# Changing a nanobody against a DsrE family protein

The target is a DsrE family protein from Campylobacterales.

Target sequence: MSKSNLLIVWSNGDEEVANKFPLLYSSVILERQYWEKAHLILWGPSIKLAKKDKEIQKKLIEIQKTGVKMSACIVCVEDYKAIKELEKLNIKIKHTGELLTKALKSEKWAVMTI

Starting nanobody, numbered sequentially along the chain: EVQLVESGGGLVQAGGSLRLSCAASGFTGEILRTTWYRQAPGKEREWVAAIYLNGFTRYADSVKGRFTISRDNSKNTVYLQMNSLKPEDTAVYYCNVWDSDGDALGDDYWGQGTQVTVSS

Structure prediction before any mutation:
Amino acid sequence: MSKSNLLIVWSNGDEEVANKFPLLYSSVILERQYWEKAHLILWGPSIKLAKKDKEIQKKLIEIQKTGVKMSACIVCVEDYKAIKELEKLNIKIKHTGELLTKALKSEKWAVMTI
Amino acid sequence: EVQLVESGGGLVQAGGSLRLSCAASGFTGEILRTTWYRQAPGKEREWVAAIYLNGFTRYADSVKGRFTISRDNSKNTVYLQMNSLKPEDTAVYYCNVWDSDGDALGDDYWGQGTQVTVSS
């Protein structure tokens, strides 16, 4: 059986990569029924984009409205001093290592890293 | 405590209508998706309809054009309007919620179900 759910770990801090791949893909995958559930984790330099880039912030909110969960690595969020900005975006700030590990061991979750 | 309570089920003649409700309480985050499932005796649980936070709706082919899912945010309640009911729509209908605050990858919440019986 193919996996029904997708975890996307988005780390790359390049604006063009963000807009052309992880954010674009995340925006359509539930609406197009490619996946039953989807979760986007911001981990590393991607958090700098979420903190400062207004167009990316709008995309993150719109992606959530399509049903995608969002989390961010608390260590990185604190390092980039981005707690308030990510809270405004309704992104759950937590230790994401356990979440990633659970997904990697799961029969139901595919994992993609960018 | 998160709770989902379905109501509105009952016995109805073929061709009739029912409106199911799913009242949600205790959620601290956004409800990203509410989904109705149904399960007839001896059969697998079947996806019926979904409504997403952005208002987008989807329907199983077997109910498209007859059922309508909608949301009243003031009451934190999702409805399933079921028209032109057929005996094959007979099932227990379950409400399912996927929210933004859930910690687990696939954890979602289920109601207890409401029985719909369509007689010929």
């Amino acid at each position: 059986m193919s996996k029904s759910n997708l975890l996307i770990v988005w780390s790359n801090g390049d604006e063009e990569v963000a807009n052309k791949f992880p954010l674009l893909y995340s925006s359509v995958i539930l609406e197009r029924q490619y996946w039953e559930k989807a979760h986007l984790i911001l981990w590393g330099p991607s958090i700098k984009l979420a903190k400062k880039d207004k167009e990316i912030q709008k995309k993150l909110i719109e992606i959530q409205k399509t049903g995608v969960k969002m989390s961010a690595c608390i260590v990185c969020v604190e390092d980039y001093k981005a707690i308030k900005e990510l809270e405004k975006l309704n992104i759950k700030i937590k230790h994401t290592g356990e979440l990633l590990t659970k997904a990697l061991k799961s029969e139901k979750w595919a994992v993609m890293t960018i | 405590e998160v709770q989902l309570v379905e109501s509105g089920g009952g016995l109805v003649q073929a061709g009739g209508s029912l409106r199911l409700s799913c009242a949600a309480s205790g959620f601290t985050g956004e409800i990203l998706r509410t989904t109705w499932y149904r399960q007839a005796p001896g059969k697998e649980r079947e996806w019926v309809a979904a409504i997403y936070l952005n208002g987008f709706t989807r329907y199983a082919d077997s109910v498209k054009g007859r059922f309508t899912i909608s949301r009243d945010n003031s009451k934190n309640t999702v409805y399933l309007q079921m028209n032109s009911l057929k005996p094959e729509d007979t099932a227990v209908y379950y409400c399912n919620v996927w929210d933004s605050d859930g910690d687990a990858l696939g954890d979602d919440y289920w109601g207890q179900g409401t029985q719909v019986t369509v007689s010929s």

All structures and binding effects described here are computed, not measured.

1. Q: Binder Gly102, in CDR3, only grazes target Lys69. What is the expected binding outcome of G102R? A: Probably diminished binding, so the starting design remains the template, the design on which changes are made. Arg102 forms a backbone hydrogen bond to Lys69 and binder Ala104 meets target His39, but binder Gly106 loses its backbone bond to target Lys37. A positive side chain may be unwelcome beside a lysine.

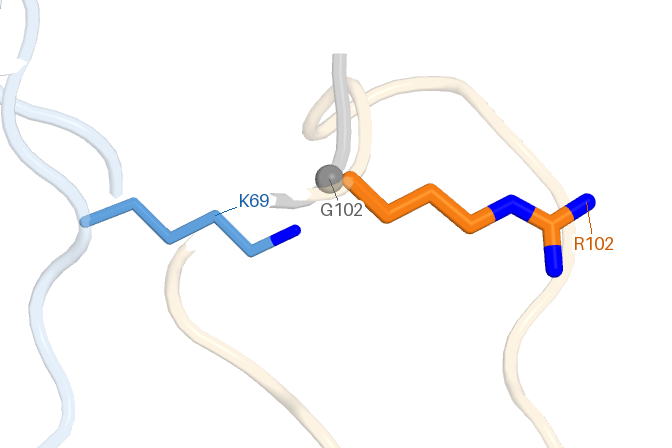
G102R beside target Lys69, with the old side chain gray, the new one orange and target residues blue. Each close-up shows one of several predicted models, with close polar atoms joined by dashes; the text counts only contacts that most of the models share.

2. Q: Binder Asp101 lightly touches target Lys92, while binder Leu105 rests against target Lys102, Ala103 and Trp109. Would the D101E/L105M variant bind more weakly than the template, or more strongly? A: More weakly, by prediction. Glu101 gains a salt bridge to Lys92 and a backbone bond to target Lys69, and Met105 adds target Leu99. Binder Gly106 again loses its bond to target Lys37, which may offset these gains, but neither change can be singled out.

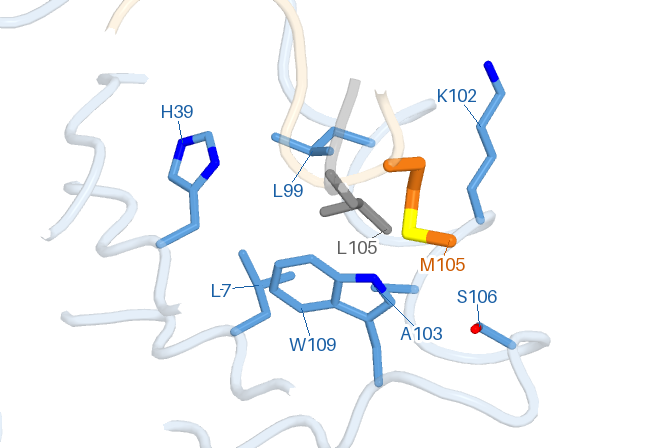
L105M among target Leu7, His39, Leu99, Lys102, Ala103, Ser106 and Trp109.

3. Q: Binder Arg58, in CDR2, lies against target Gln33. What happens to binding in the R58N variant? A: It is predicted to stay about level, and the template is unchanged. Asn58 still touches Gln33 and hydrogen-bonds to the backbone of target Glu31. Binder Ala104 gains contact with target His39, while binder Gly106 loses its bond to target Lys37, so gains and losses may cancel.

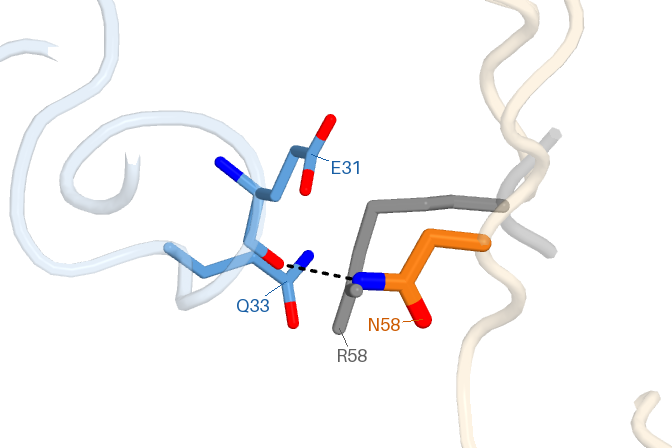
R58N with target Glu31 and Gln33.

4. Q: Binder Leu32, in CDR1, contacts target Gly67 and Lys69, and binder Leu53, in CDR2, contacts target Lys65. Which word fits the L32F/L53F variant's predicted binding, stronger or weaker? A: Weaker. Phe32 keeps the same partners, but Phe53 has no stable contact, and neighboring Asn54 loses its backbone bond and packing with Lys65. The bulkier rings may displace CDR2, at a cost that a new salt bridge from binder Glu30 to target Lys92 does not repay.

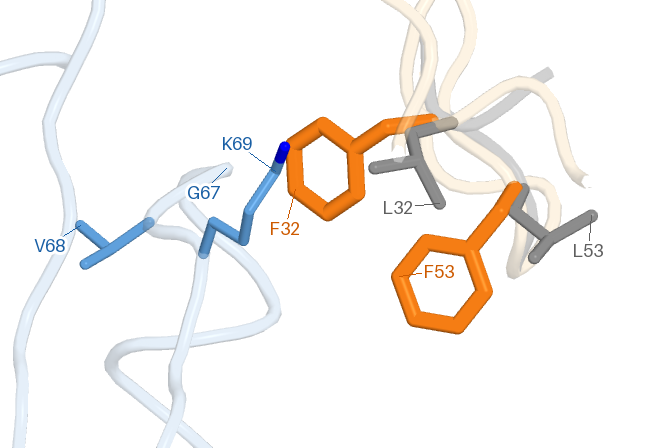
L32F/L53F near target Gly67, Val68 and Lys69, with the old binder overlaid on the new pose.

5. Q: Binder Tyr52, in CDR2, skims target Leu30, Lys65, Thr66 and Gly67, while binder Ala104, in CDR3, makes a backbone bond to target Lys69. What is the expected outcome of Y52F/A104T? A: Probably improved binding, and this variant becomes the template. Phe52 settles against Thr66 and Thr104 hydrogen-bonds to Lys69. Binder Trp98, Asp101 and Asp103 also gain contacts. Removing a hydroxyl may help the ring seat, and adding one at 104 may suit the lysine, but their contributions cannot be separated.

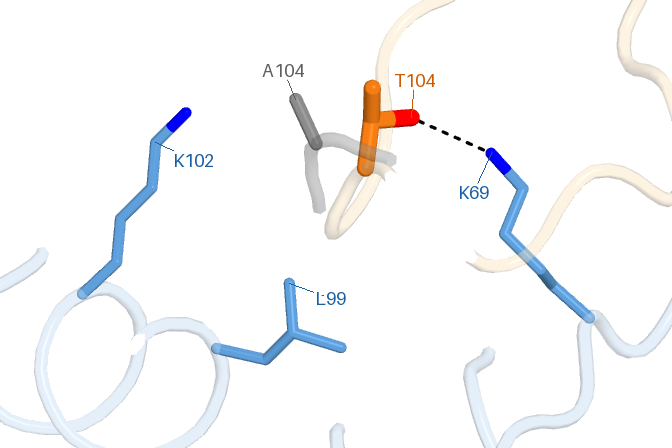
A104T with target Lys69, Leu99 and Lys102.

6. Q: Binder Asp108, in CDR3, forms a salt bridge with target Lys37. Would the D108Y variant bind more weakly than the template, or more strongly? A: Far more weakly, according to the prediction. No reliable bound arrangement emerges, so new contacts cannot be described. Tyrosine is neutral and much larger than aspartate, making the lost charge pair a plausible cause.

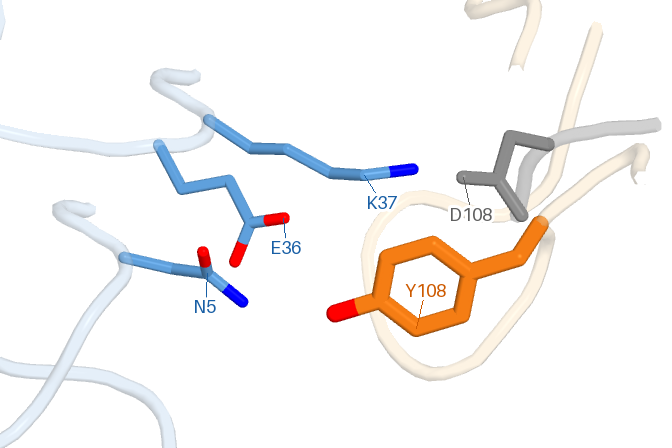
D108Y with target Asn5, Glu36 and Lys37.

7. Q: In the template carrying Y52F/A104T, binder Arg58 both touches and hydrogen-bonds to target Gln33. What happens to binding with R58N here? A: Predicted binding goes up, and the change joins the template. The shorter amide bonds to the backbone of target Glu31, as in variant 3, but now no contact is lost elsewhere. That may be why the same change fares differently in this background.

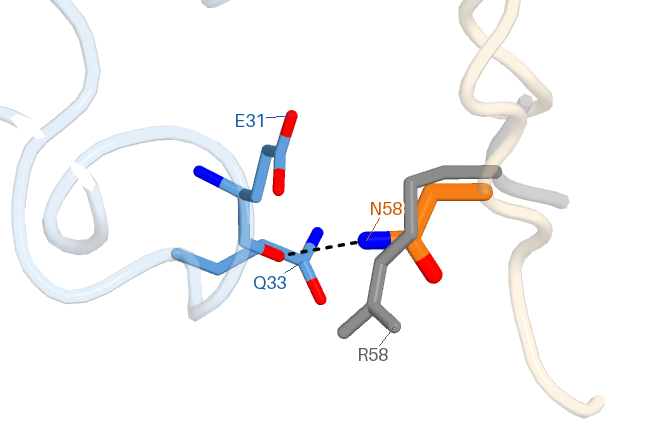
R58N beside target Glu31 and Gln33.

8. Q: Binder Phe52 contacts target Leu30 and Thr66. Binder Leu105 nestles among target Leu7, Lys102, Ala103 and Trp109, with a backbone bond to target His39. Is the F52L/L105Y variant's predicted binding stronger or weaker? A: Weaker. Leu52 keeps both partners and adds target Glu31. Tyr105 bonds to the backbone of target Leu99 but gives up Leu7 and His39, and binder Trp98 loses its hold on target Gly67. Tyrosine may fit the leucine's pocket poorly, though either change could be responsible.

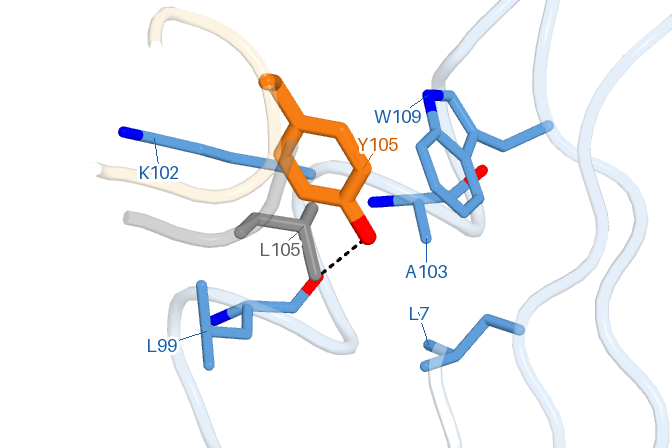
L105Y among target Leu7, Leu99, Lys102, Ala103 and Trp109, with the old binder overlaid on the new pose.

9. Q: Binder Leu105 occupies that pocket, and adjacent Gly106 makes a backbone bond to target Lys37. What is the expected outcome of L105V/G106S? A: Probably greatly diminished binding. Val105 loses target Leu7 and His39, while Ser106 loses Lys37 and merely brushes target Lys102. Binder Asp101 and Asp103 also lose backbone bonds. Valine may be too short, and serine may restrict a loop shape that glycine allows.

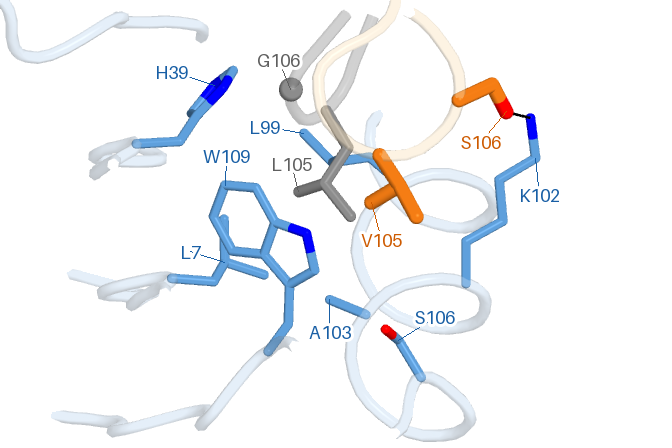
L105V/G106S with target residues including Leu7, His39, Lys102 and Trp109.

10. Q: Binder Asp99, in CDR3, makes only marginal contact with target Lys69. Would the D99I variant bind more weakly than the template, or more strongly? A: It is expected to bind far more weakly. Ile99 hardly touches Lys69 either, but binder Asn58 loses its bond to target Glu31, and binder Asp103 its salt bridge to target Lys94. Aspartate may support the loop's shape or attract the lysine without close contact.

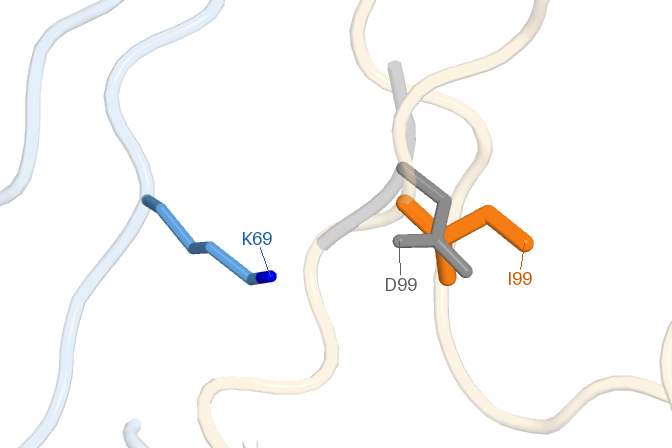
D99I beside target Lys69.

11. Q: The ring of binder Phe52 lies against target Leu30 and Thr66. What happens to binding in the F52V variant? A: Predicted binding falls sharply. Val52 retains only Thr66, binder Trp98 loses its bond and packing with target Gly67, and binder Asp103 parts from target Lys92. Valine is probably too small to span this patch, and the effect appears to spread to CDR3.

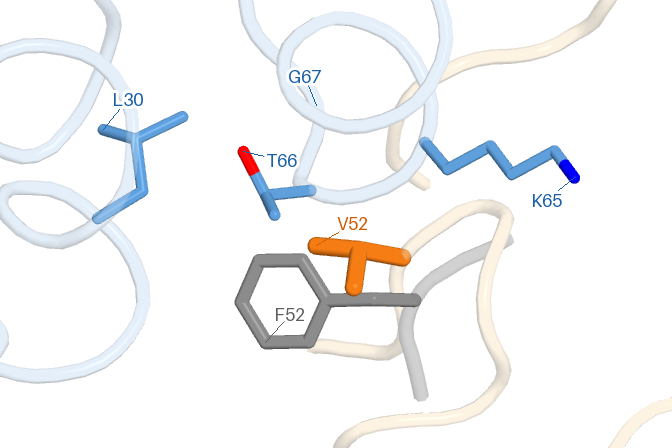
F52V with target Leu30, Lys65, Thr66 and Gly67.

12. Q: Binder Arg33, in CDR1, bonds to the backbone of target Glu36, and binder Asp101 makes a backbone bond to target Lys69. Which describes the R33K/D101E variant's modelled binding, stronger or weaker? A: Weaker. Both new residues preserve those bonds, but binder Trp98, Asp103 and Thr104 lose contacts with target Gly67, Lys92 and Lys69, respectively. Even with charges conserved, altered side-chain shapes may shift CDR3.

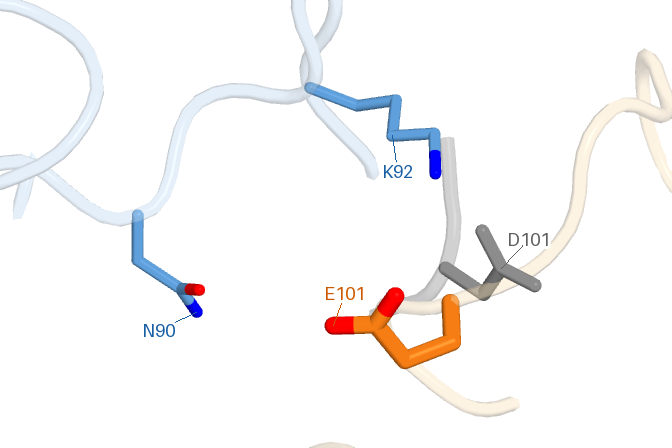
D101E with target Asn90 and Lys92.

13. Q: Binder Gly29, in CDR1, has no lasting contact with the target. What is the expected outcome of G29S? A: Probably improved binding, and the variant becomes the template. Ser29 makes no stable contact either, yet binder Asp99 gains a salt bridge to target Lys69, and framework Trp47 meets target Gln33. Serine may steady the binder by making CDR1 less flexible, but no direct contact explains the gain.

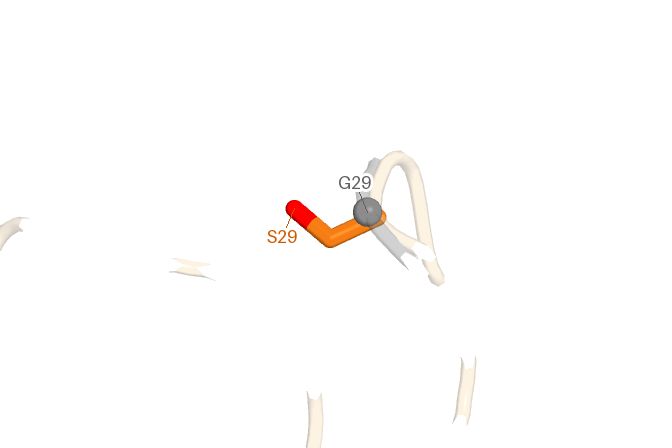
G29S, with no target residue near enough to be drawn.

14. Q: Binder Asp108 still pairs its charge with target Lys37. Would the D108W variant bind more weakly than the template, or more strongly? A: Far more weakly, as modelled. Trp108 leans on Lys37 but cannot form the salt bridge. Binder Thr104 also loses its bonds to target His39 and Lys69, and binder Leu105 loses target Leu7. Together with D108Y, this suggests that aromatic bulk cannot replace the acid.

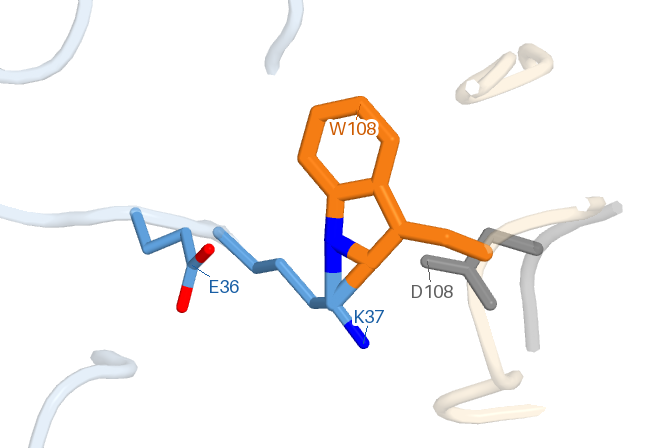
D108W with target Glu36 and Lys37.

15. Q: Binder Leu105 sits against target Leu7, Lys102, Ala103 and Trp109, and bonds to target His39. What happens to binding in the L105R variant? A: It is predicted to drop steeply. The binder cannot be placed on the target with confidence. Arginine would bring a positive charge into a largely nonpolar pocket bordered by a lysine, a likely mismatch.

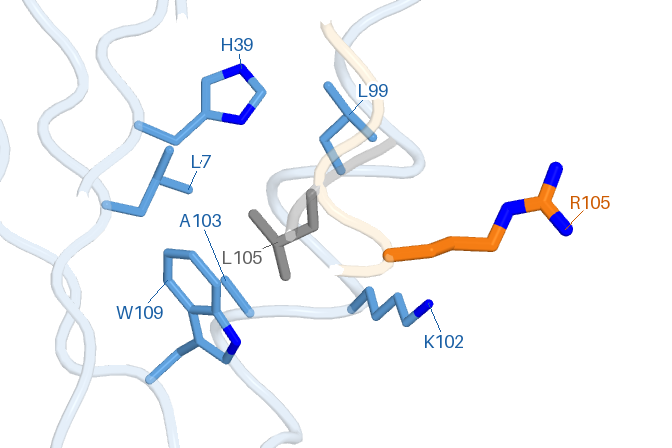
L105R overlaid on the earlier design's pose, among target Leu7, His39, Leu99, Lys102, Ala103 and Trp109.

16. Q: Binder Phe52 touches target Leu30 and Thr66, and binder Thr104 bonds to target His39 and Lys69. Is the F52N/T104N variant's predicted binding stronger or weaker? A: Weaker. Asn52 bonds to the backbone of Thr66 but leaves Leu30, Asn104 keeps neither of threonine's bonds, and binder Asp103 loses its salt bridge to target Lys94. The new polar contact seems not to cover these losses, though the cost cannot be assigned to one change.

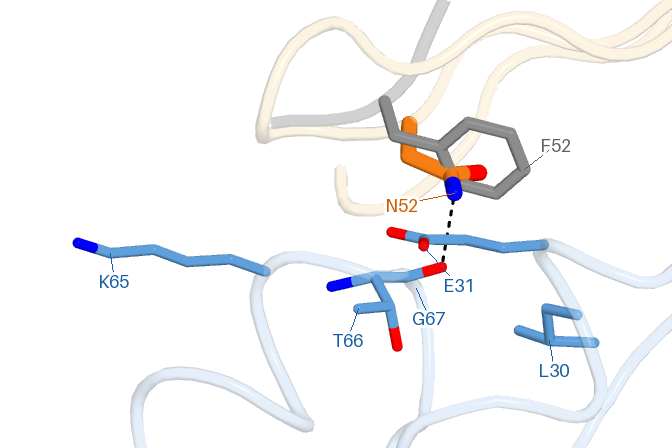
F52N with target Leu30, Glu31, Lys65, Thr66 and Gly67.

17. Q: Binder Thr104 bonds to target His39 and Lys69, while binder Leu105 reaches target Leu7 in the pocket and also bonds to His39. What is the expected outcome of T104A/L105V? A: Probably much diminished binding. Ala104 touches target Leu99 instead, Val105 loses Leu7 and His39, and binder Asp103 lets go of target Lys92 and Lys94. The resemblance to variant 9 casts suspicion on the shorter valine, although it is never tested alone.

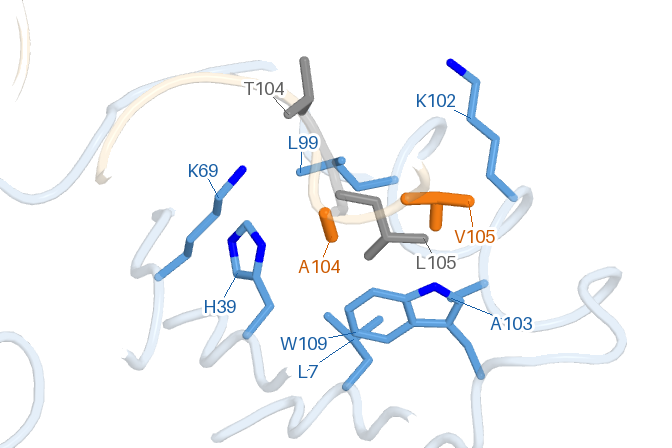
T104A/L105V with target residues including Leu7, His39, Lys69, Leu99 and Trp109.

The best design overall is variant 13, carrying G29S/Y52F/R58N/A104T. It is predicted to bind far better than the starting nanobody, and its interface is modelled with confidence.

Final sequence: EVQLVESGGGLVQAGGSLRLSCAASGFTSEILRTTWYRQAPGKEREWVAAIFLNGFTNYADSVKGRFTISRDNSKNTVYLQMNSLKPEDTAVYYCNVWDSDGDTLGDDYWGQGTQVTVSS

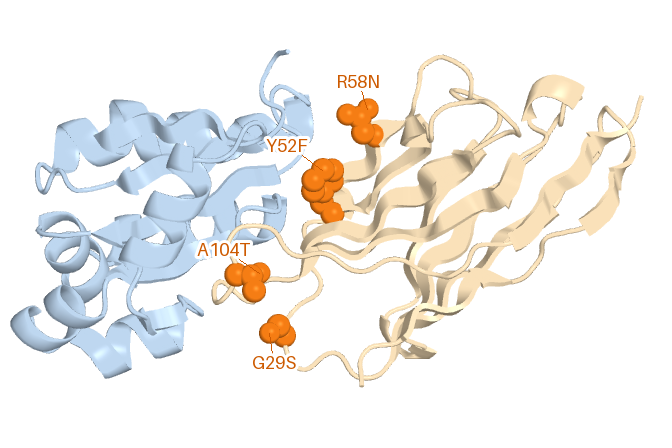
The final complex, with the target pale blue, the binder pale orange and side chains that differ from the start as orange spheres.

Against this target, the predictions favor an acidic CDR3 facing the lysines. Binder Asp99, Asp103 and Asp108 pair with target Lys69, Lys94 and Lys37, respectively. The same loop supplies backbone hydrogen bonds, Trp98 against target Gly67, a small hydroxyl-bearing threonine at 104 and glycine at 106. Leucine appears to suit binder position 105, reaching target Leu7 in the pocket beside Trp109.

Outside CDR3, they favor phenylalanine at binder position 52 against target Leu30 and Thr66, binder Leu53 and Asn54 along the backbone of target Lys65, and asparagine at 58 once Y52F/A104T is present. Serine at binder position 29 seems to help indirectly. They disfavor replacing binder Asp99 or Asp108 with hydrophobic or aromatic residues, placing arginine at 102 or 105, shrinking Phe52 to valine, and adding a local contact at the expense of the CDR3 hydrogen bonds.